# Refining a nanobody against alkaline shock protein 23

The target was alkaline shock protein 23 from Yanshouia hominis, possibly represented here by a single domain. The binder was a 116-residue nanobody, numbered sequentially along its chain rather than by an antibody convention. Nothing was measured in a laboratory: every structure and outcome came from computational prediction.

Target sequence: MNERIHEGAVGTLRISKEVLVTIAGTAASEVEGVESLAASPVDFKGMLSRRSFPKAVNIALNDDMAEITLHLVLKRGVKIPVISEKVQKAVKESIQSMTAITVSKVNIFVEGIAYEAGEQQA

Starting nanobody: QVQLVESGGGLVRTGGSLRLSCAASGSISGFKFYKWYRQAPGLQREWIATILTEKIVMYASSVEGRFTGSRENEETVYLYLNNLEPEDTAVYYCEVFLVRTQKSYWGQGTQVTVSS

This is the structural model for those sequences.
């Protein structure tokens, strides 16, 4: 296993990208104003490629430092800069609370605003 | 408000097993991440396990292979303690981290005593 070893207070924590993707994705999805995590805006070519990795959450991990990139769809009526900042904070705090990984950067790409089917009917 | 209750502790002989339970209750919905810690008298609190999902559980090296964390649902997690040794004697604590609010809550702990 090529997992990164992290020393905790009294034990050793091994962190994989799967752990970080899970924490980041969950934290982002729980922020009010976020409709969903979106697939990367990988063009038509990316949709045909089986080499696409976690499309909505990308992790660059060096030593005990992580740069996180998230692709989001936001709810209608939100202020994008406000929600983006809340997501950045939530993701950073969640990863740093659950692991000893330091989050150096959280990049947010807003891929769209949710289309509300109920708005057309009601 | 959130309440967190640990249970399942007790007295057991070396080599024995116990199952600890941690149950969260209250009006808070959303995803929860759980951690198990223990604290022996005169020692620092020691992280033991983190339970993110039913399939993603992380362990301290001191207990890996002997302890197993599992998640029943969003409100209940377990810690299975196997092949217990006197050094495992401690108060075991569960912490819940509410992802939506970024807040943690702790239970009062459950005592595990391993006799030789």
């Amino acid at each position: 296993m090529n997992e990164r070893i992290h020393e905790g207070a009294v034990g050793t924590l091994r962190i994989s990208k799967e752990v970080l993707v899970t924490i980041a994705g969950t934290a982002a999805s729980e922020v009010e104003g976020v409709e969903s995590l979106a697939a990367s805006p990988v063009d038509f070519k990316g949709m045909l490629s089986r080499r696409s990795f976690p499309k909505a959450v990308n992790i660059a991990l060096n030593d005990d430092m992580a740069e996180i990139t998230l692709h989001l769809v936001l709810k209608r009526g939100v202020k994008i800069p406000v929600i983006s900042e809340k997501v950045q904070k939530a993701v950073k705090e969640s990863i740093q609370s659950m692991t000893a990984i330091t989050v150096s950067k959280v990049n947010i790409f807003v891929e769209g605003i949710a289309y509300e089917a109920g708005e057309q009917q009601a | 408000q959130v309440q967190l209750v640990e249970s399942g502790g007790g007295l057991v002989r070396t080599g024995g097993s116990l199952r600890l339970s941690c149950a969260a209750s209250g009006s808070i919905s959303g995803f929860k991440f759980y951690k198990w810690y223990r604290q022996a008298p005169g020692l620092q609190r020691e992280w033991i396990a983190t339970i993110l999902t039913e399939k993603i559980v992380m362990y301290a090296s001191s207990v890996e292979g002997r302890f197993t964390g599992s998640r029943e649902n969003e409100e209940t997690v377990y810690l299975y303690l196997n092949n217990l040794e006197p050094e495992d004697t401690a108060v075991y604590y569960c912490e819940v981290f509410l992802v939506r609010t970024q807040k943690s809550y702790w239970g009062q702990g459950t005592q595990v005593t391993v006799s030789s």

The site was a helical surface covering two stretches of the target, E18 to E30 and K89 to M98. It combined nonpolar side chains (V19, I23, A27, M98) with threonines, serines and glutamates. The nanobody reached it with all three variable loops, CDR1, CDR2 and CDR3.

Each step made one or more replacements in the incumbent, the best design so far, and was judged against it. All replacements were in the binder.

## F33→L

The takeaway for F33→L was that predicted binding deteriorated sharply. In the starting design, F33 of CDR1 lay against target I23, T26 and M98, bridging both stretches of the site. With leucine there, no reliable binding pose emerged. Leucine is also hydrophobic, but it is smaller and lacks a flat ring, so it probably could not fill the same space. The starting design remained the incumbent.

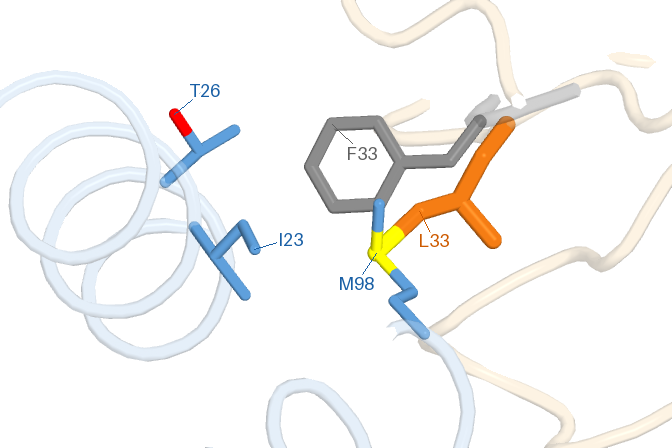
F33→L near target I23, T26 and M98, with the old side chain in gray, the new one in orange and target residues in blue. In every panel, a dashed line is a polar contact in that particular model; a bond that most other predictions lack is treated as absent in the text.

## F31→H + E54→K + I56→L

The effect of these replacements on predicted binding was strongly negative. F31 of CDR1 had touched target T26 and E30, and I56 of CDR2 had met target E18 and T22. E54 had no lasting contact, although lysine reversed its charge. The variant could not be placed with confidence, and this step alone could not identify the cause. It was discarded.

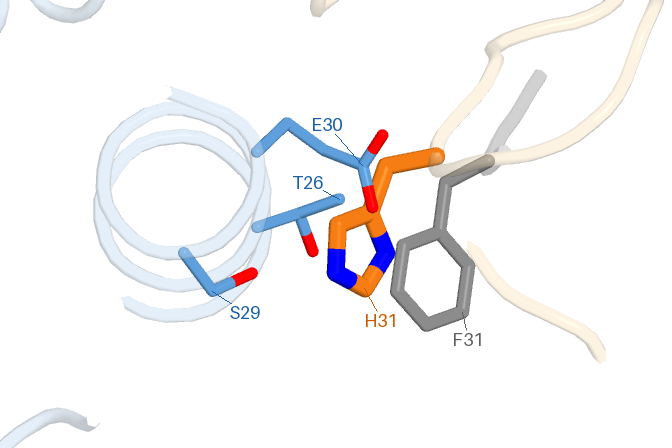
F31→H near target T26, S29 and E30, overlaid on the incumbent's pose.

## T50→S + L52→K + V99→Y

The computed verdict on this variant was severely detrimental. In CDR2, T50 had only grazed target M98, while L52 had rested on I23 and M98. V99 of CDR3 had fitted against target T26, A27 and E30. A charge on a nonpolar patch, or a large ring in a valine's place, could each explain why the pose became uncertain. None of the three was kept.

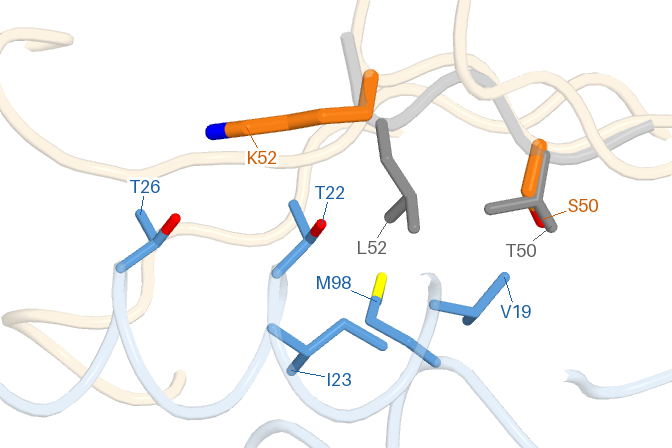
L52→K and T50→S near target V19, I23 and M98, overlaid on the incumbent's pose.

## L52→D + F97→L + Q102→K

Here predicted binding fell steeply, and the variant was dropped. Aspartate put a negative charge where L52 had made hydrophobic contacts. In CDR3, leucine removed the F97 ring that had covered target S94, S97 and M98. Lysine displaced Q102, which had touched target A90 and hydrogen-bonded to the side chain and backbone of S94. No dependable pose remained, and the blame could not be divided.

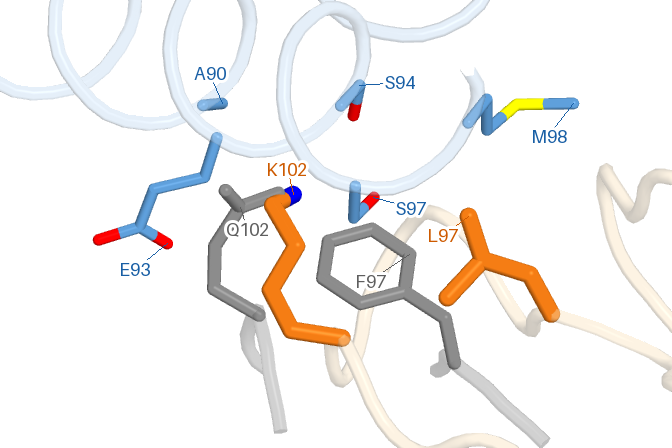
Q102→K and F97→L near target A90, S94, S97 and M98.

## F33→L + Y59→K + R100→K

The modelled effect on binding was heavily negative. R100 of CDR3 had formed a salt bridge with target E30, which lysine could in principle preserve, and Y59 of CDR2 had no consistent contact. Because F33→L had abolished a credible pose by itself, the same result here said little about either lysine. The incumbent stayed.

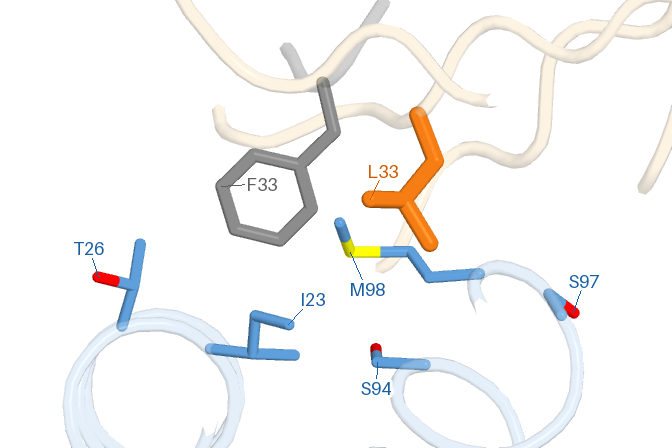
F33→L near target I23, T26 and M98.

## M58→W

The verdict on M58→W was beneficial for predicted binding. M58 of CDR2 had leaned on target V19. Tryptophan kept that contact and also reached target I15, suggesting that its broad ring covered more nonpolar surface at this edge of the site. This variant became the incumbent.

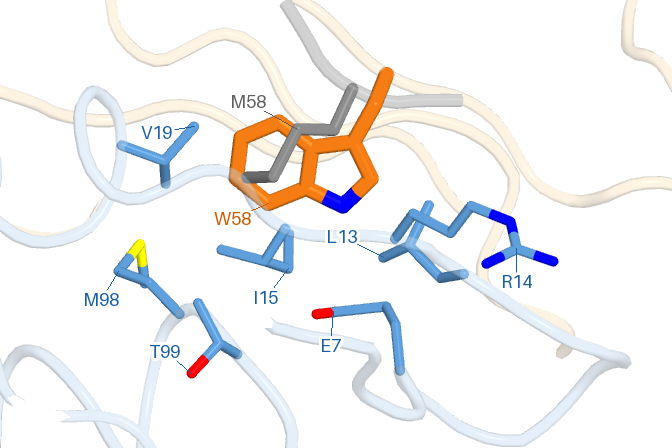
M58→W near target L13, I15 and V19.

## F31→H + I56→L + W58→M

The takeaway for this trio was that predicted binding improved. The pose shifted, and H31 preserved what F31 had done in the incumbent: contact with target T26 and E30, plus a backbone hydrogen bond to E30. L56 touched target E18, V19 and T22, where I56 had by then reached only E18. Restoring M58 gave up target I15 but kept V19. The variant took over as incumbent.

It differed from the start only by H31 and L56, so that pair was favorable, though their shares were unknown. It also differed from the second step's variant only by keeping E54. That implicated E54→K in the earlier loss, for reasons the contacts did not reveal.

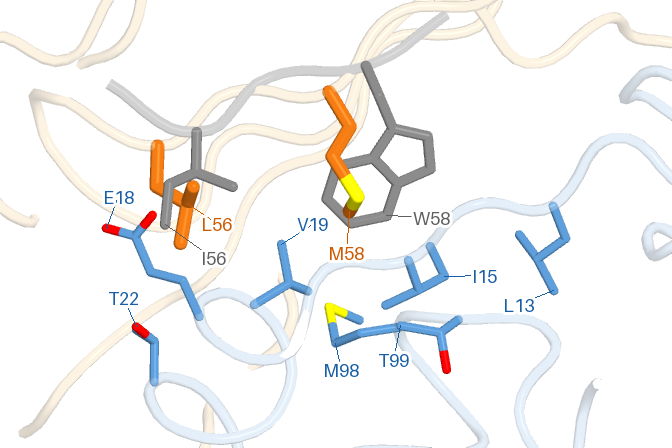
W58→M and I56→L near target I15, E18, V19 and T22.

## Q102→T

The effect of Q102→T on predicted binding was essentially neutral. In the incumbent, Q102 touched target A90. Threonine instead lay against target E93 and hydrogen-bonded to it, while binder R100 lost its packing against target E30. Gains and losses may have cancelled, and Q102 was retained.

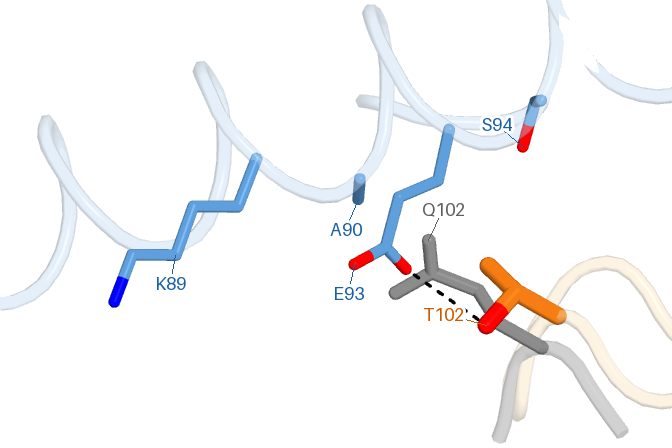
Q102→T near target A90, E93 and S94.

## K35→Q + L52→R + V99→N

This variant was computed to be highly detrimental to binding. K35, at the end of CDR1, had hydrogen-bonded to the backbone of target S97 and lain along M98; glutamine is shorter and uncharged. L52, now against target V19 and I23, became charged, and V99, against target T26, A27 and E30, became polar. Any of these could have cost the variant its well-defined pose. It was set aside.

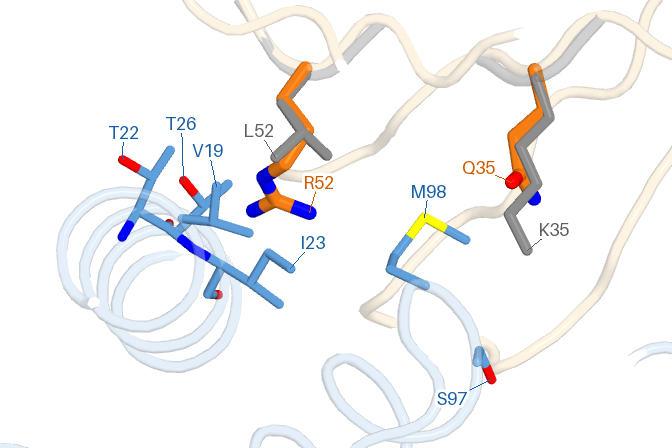
L52→R and K35→Q near target V19, I23, S97 and M98, overlaid on the incumbent's pose.

## H31→K + T53→L + V99→L

Predicted binding deteriorated greatly with these replacements. A pose survived, though it moved. K31 still touched target T26 and E30 but lacked the backbone hydrogen bond of H31. L53 of CDR2 pressed on target T22, which T53 had only brushed, and L99 kept the valine's partners, target T26, A27 and E30. Added bulk may have disturbed the fit, but such similar contacts did not readily explain so large a loss. The incumbent was unchanged.

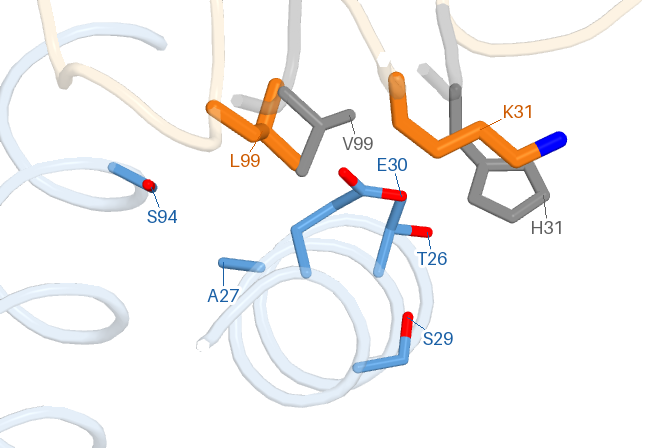
V99→L and H31→K near target T26, A27 and E30.

## G30→N + F33→L + L56→W

The expected effect on binding was sharply negative. G30 of CDR1 had barely reached target E30, and asparagine added a side chain there. Tryptophan greatly enlarged L56, which had sat against target E18, V19 and T22. No convincing pose was found, but losing the F33 ring could have sufficed, leaving the other replacements unjudged. All were discarded.

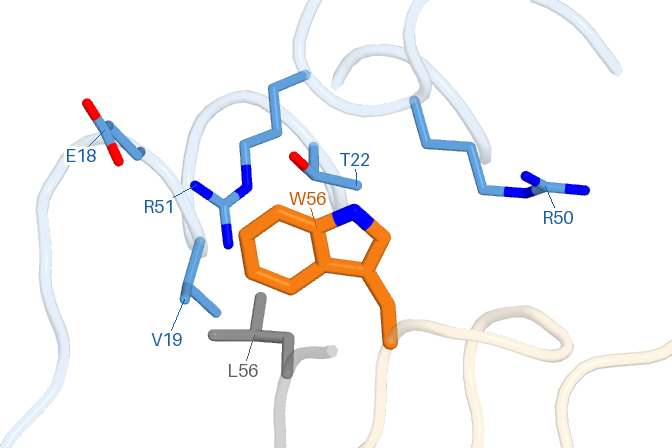
L56→W near target E18, V19 and T22.

## F33→Y + K35→T + L56→S

The verdict from modelling was again strongly detrimental. Tyrosine kept the ring at position 33 but brought a hydroxyl toward target I23, T26 and M98. Threonine was probably too short to make the K35 hydrogen bond to target S97, and serine offered target V19 much less nonpolar surface than L56. The pose became unreliable, with no single cause isolated, and the incumbent stood.

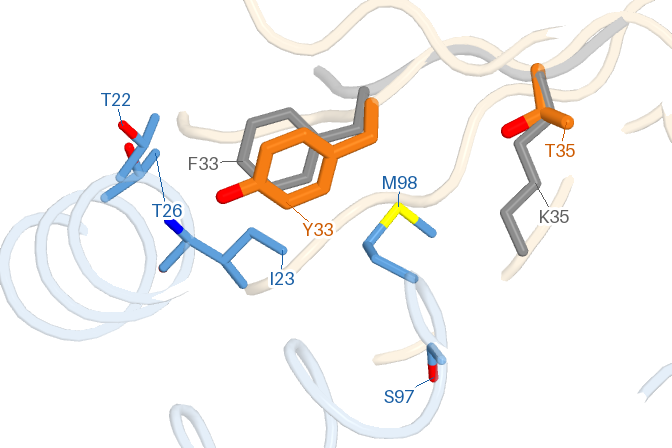
F33→Y and K35→T near target I23, T26, S97 and M98, overlaid on the incumbent's pose.

## F33→L + L52→K + L56→I

The takeaway was a large drop in predicted binding. F33 and L52 had both contacted target I23, so this variant shrank one of its partners and charged the other, while position 56 returned to isoleucine. F33→L was again a sufficient explanation for the absence of a trustworthy pose. Nothing was carried forward.

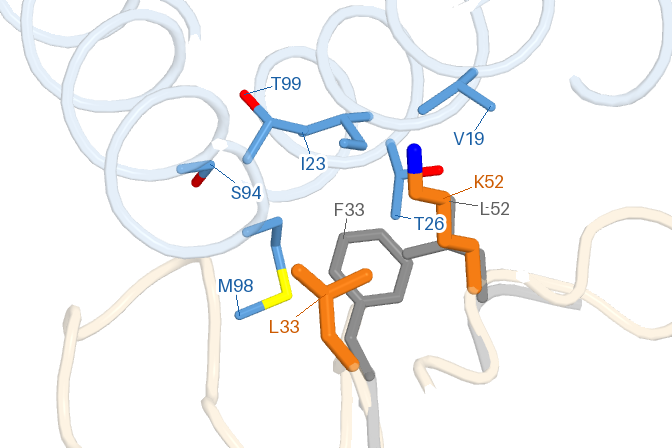
L52→K and F33→L near target V19, I23, T26 and M98, overlaid on the incumbent's pose.

## L56→F + V99→L + Q102→P

The effect of this set on computed binding was severely negative. It enlarged L56, beside target E18, V19 and T22, and V99, beside target T26, A27 and E30. Proline, replacing Q102 near target A90, may also have constrained the CDR3 backbone. The variant had no clear pose and was dropped. V99→L had now appeared in two poor variants, though never alone.

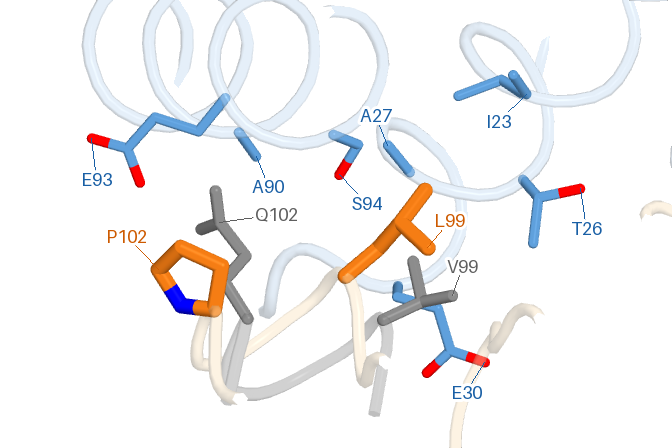
V99→L and Q102→P near target T26, A27, E30 and A90, overlaid on the incumbent's pose.

## M58→W + F97→Y + L98→I

This variant earned a beneficial verdict for predicted binding. Y97 kept the phenylalanine's contacts with target S94, S97 and M98 and added hydrogen bonds to the side chain and backbone of S94, a natural match for its hydroxyl. W58 touched target V19, as methionine had, this time without reaching I15. Position 98 in CDR3 had no stable contact before or after. The new hydrogen bonds offered a plausible explanation, but tryptophan had helped earlier, so the credit stayed with the set. It became the incumbent.

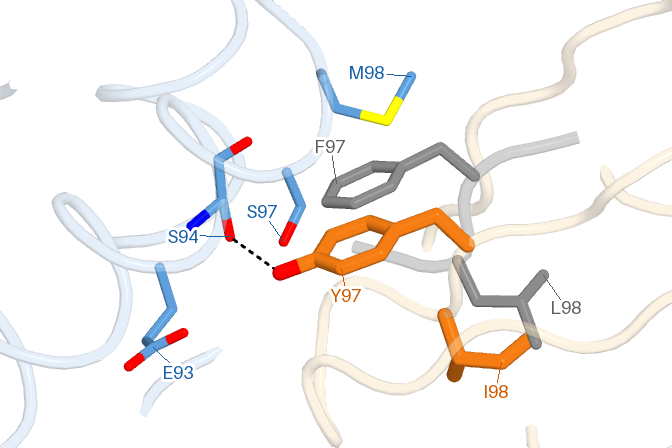
F97→Y and L98→I near target S94, S97 and M98.

## R100→Y

For R100→Y, predicted binding worsened dramatically. R100 had lain against target E30 and formed a salt bridge with it. Tyrosine carries no positive charge, and no secure pose remained. This suggested that the charge pairing mattered, although arginine's reach and flexibility may also have contributed. R100 stayed.

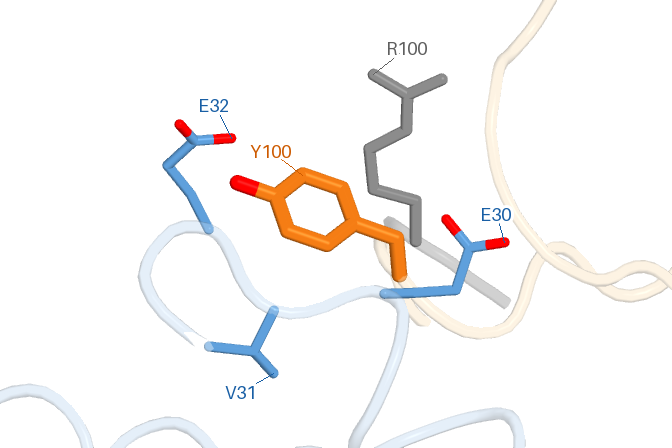
R100→Y near target E30, V31 and E32, overlaid on the incumbent's pose.

## L52→S

The effect of L52→S on predicted binding was strongly negative. L52 had covered target V19, T22 and I23, and with serine the complex could not be modelled confidently. Small, polar serine probably left that largely nonpolar patch unfilled. The same need for hydrophobic packing fitted the poor variants carrying lysine, aspartate or arginine here. L52 was retained.

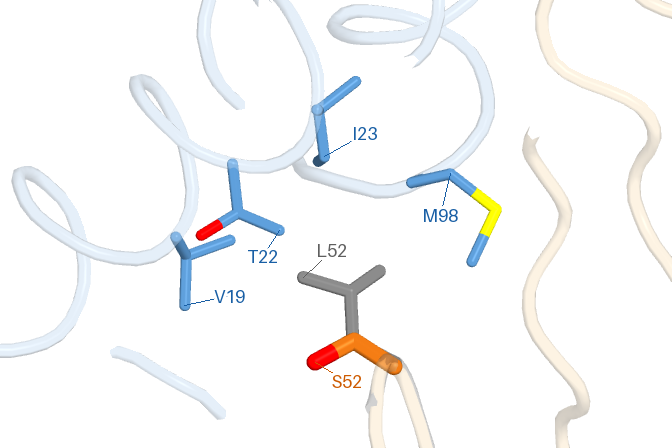
L52→S near target V19, T22 and I23, overlaid on the incumbent's pose.

## The resulting design

The best design carried F31→H + I56→L + M58→W + F97→Y + L98→I relative to the start. It was predicted to bind far better, with a confidently modelled interface.

Final nanobody: QVQLVESGGGLVRTGGSLRLSCAASGSISGHKFYKWYRQAPGLQREWIATILTEKLVWYASSVEGRFTGSRENEETVYLYLNNLEPEDTAVYYCEVYIVRTQKSYWGQGTQVTVSS

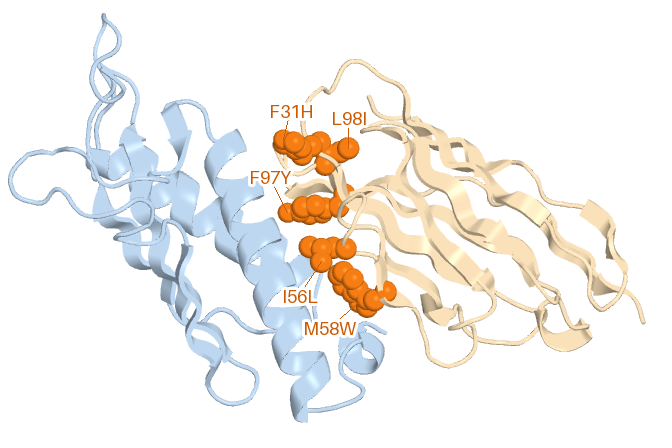
The whole final complex, with the target in pale blue, the binder in pale orange and side chains that differ from the start as orange spheres.

## What the predictions favored

The clearest preferences were for binder F33 across target I23, T26 and M98, hydrophobic L52 over target V19, T22 and I23, and positively charged R100 against target E30. A single replacement at any of these positions was enough to lose a reliable pose.

Around them, the predictions favored H31 beside target T26 and E30, paired with L56 beside E18 and T22. Bulky W58 suited the edge at target V19, and the best design used the ring and hydroxyl of Y97 against target S94. Long K35, reaching the backbone of target S97, and compact V99, against T26 and A27, were worth keeping, though they were only ever changed in combination. Position 102 accepted either glutamine or threonine.

The predictions argued against shrinking the ring at 33, making 52 small, polar or charged, trading the arginine at 100 for a neutral ring, or placing lysine at 54. More tentatively, they discouraged extra bulk at 99.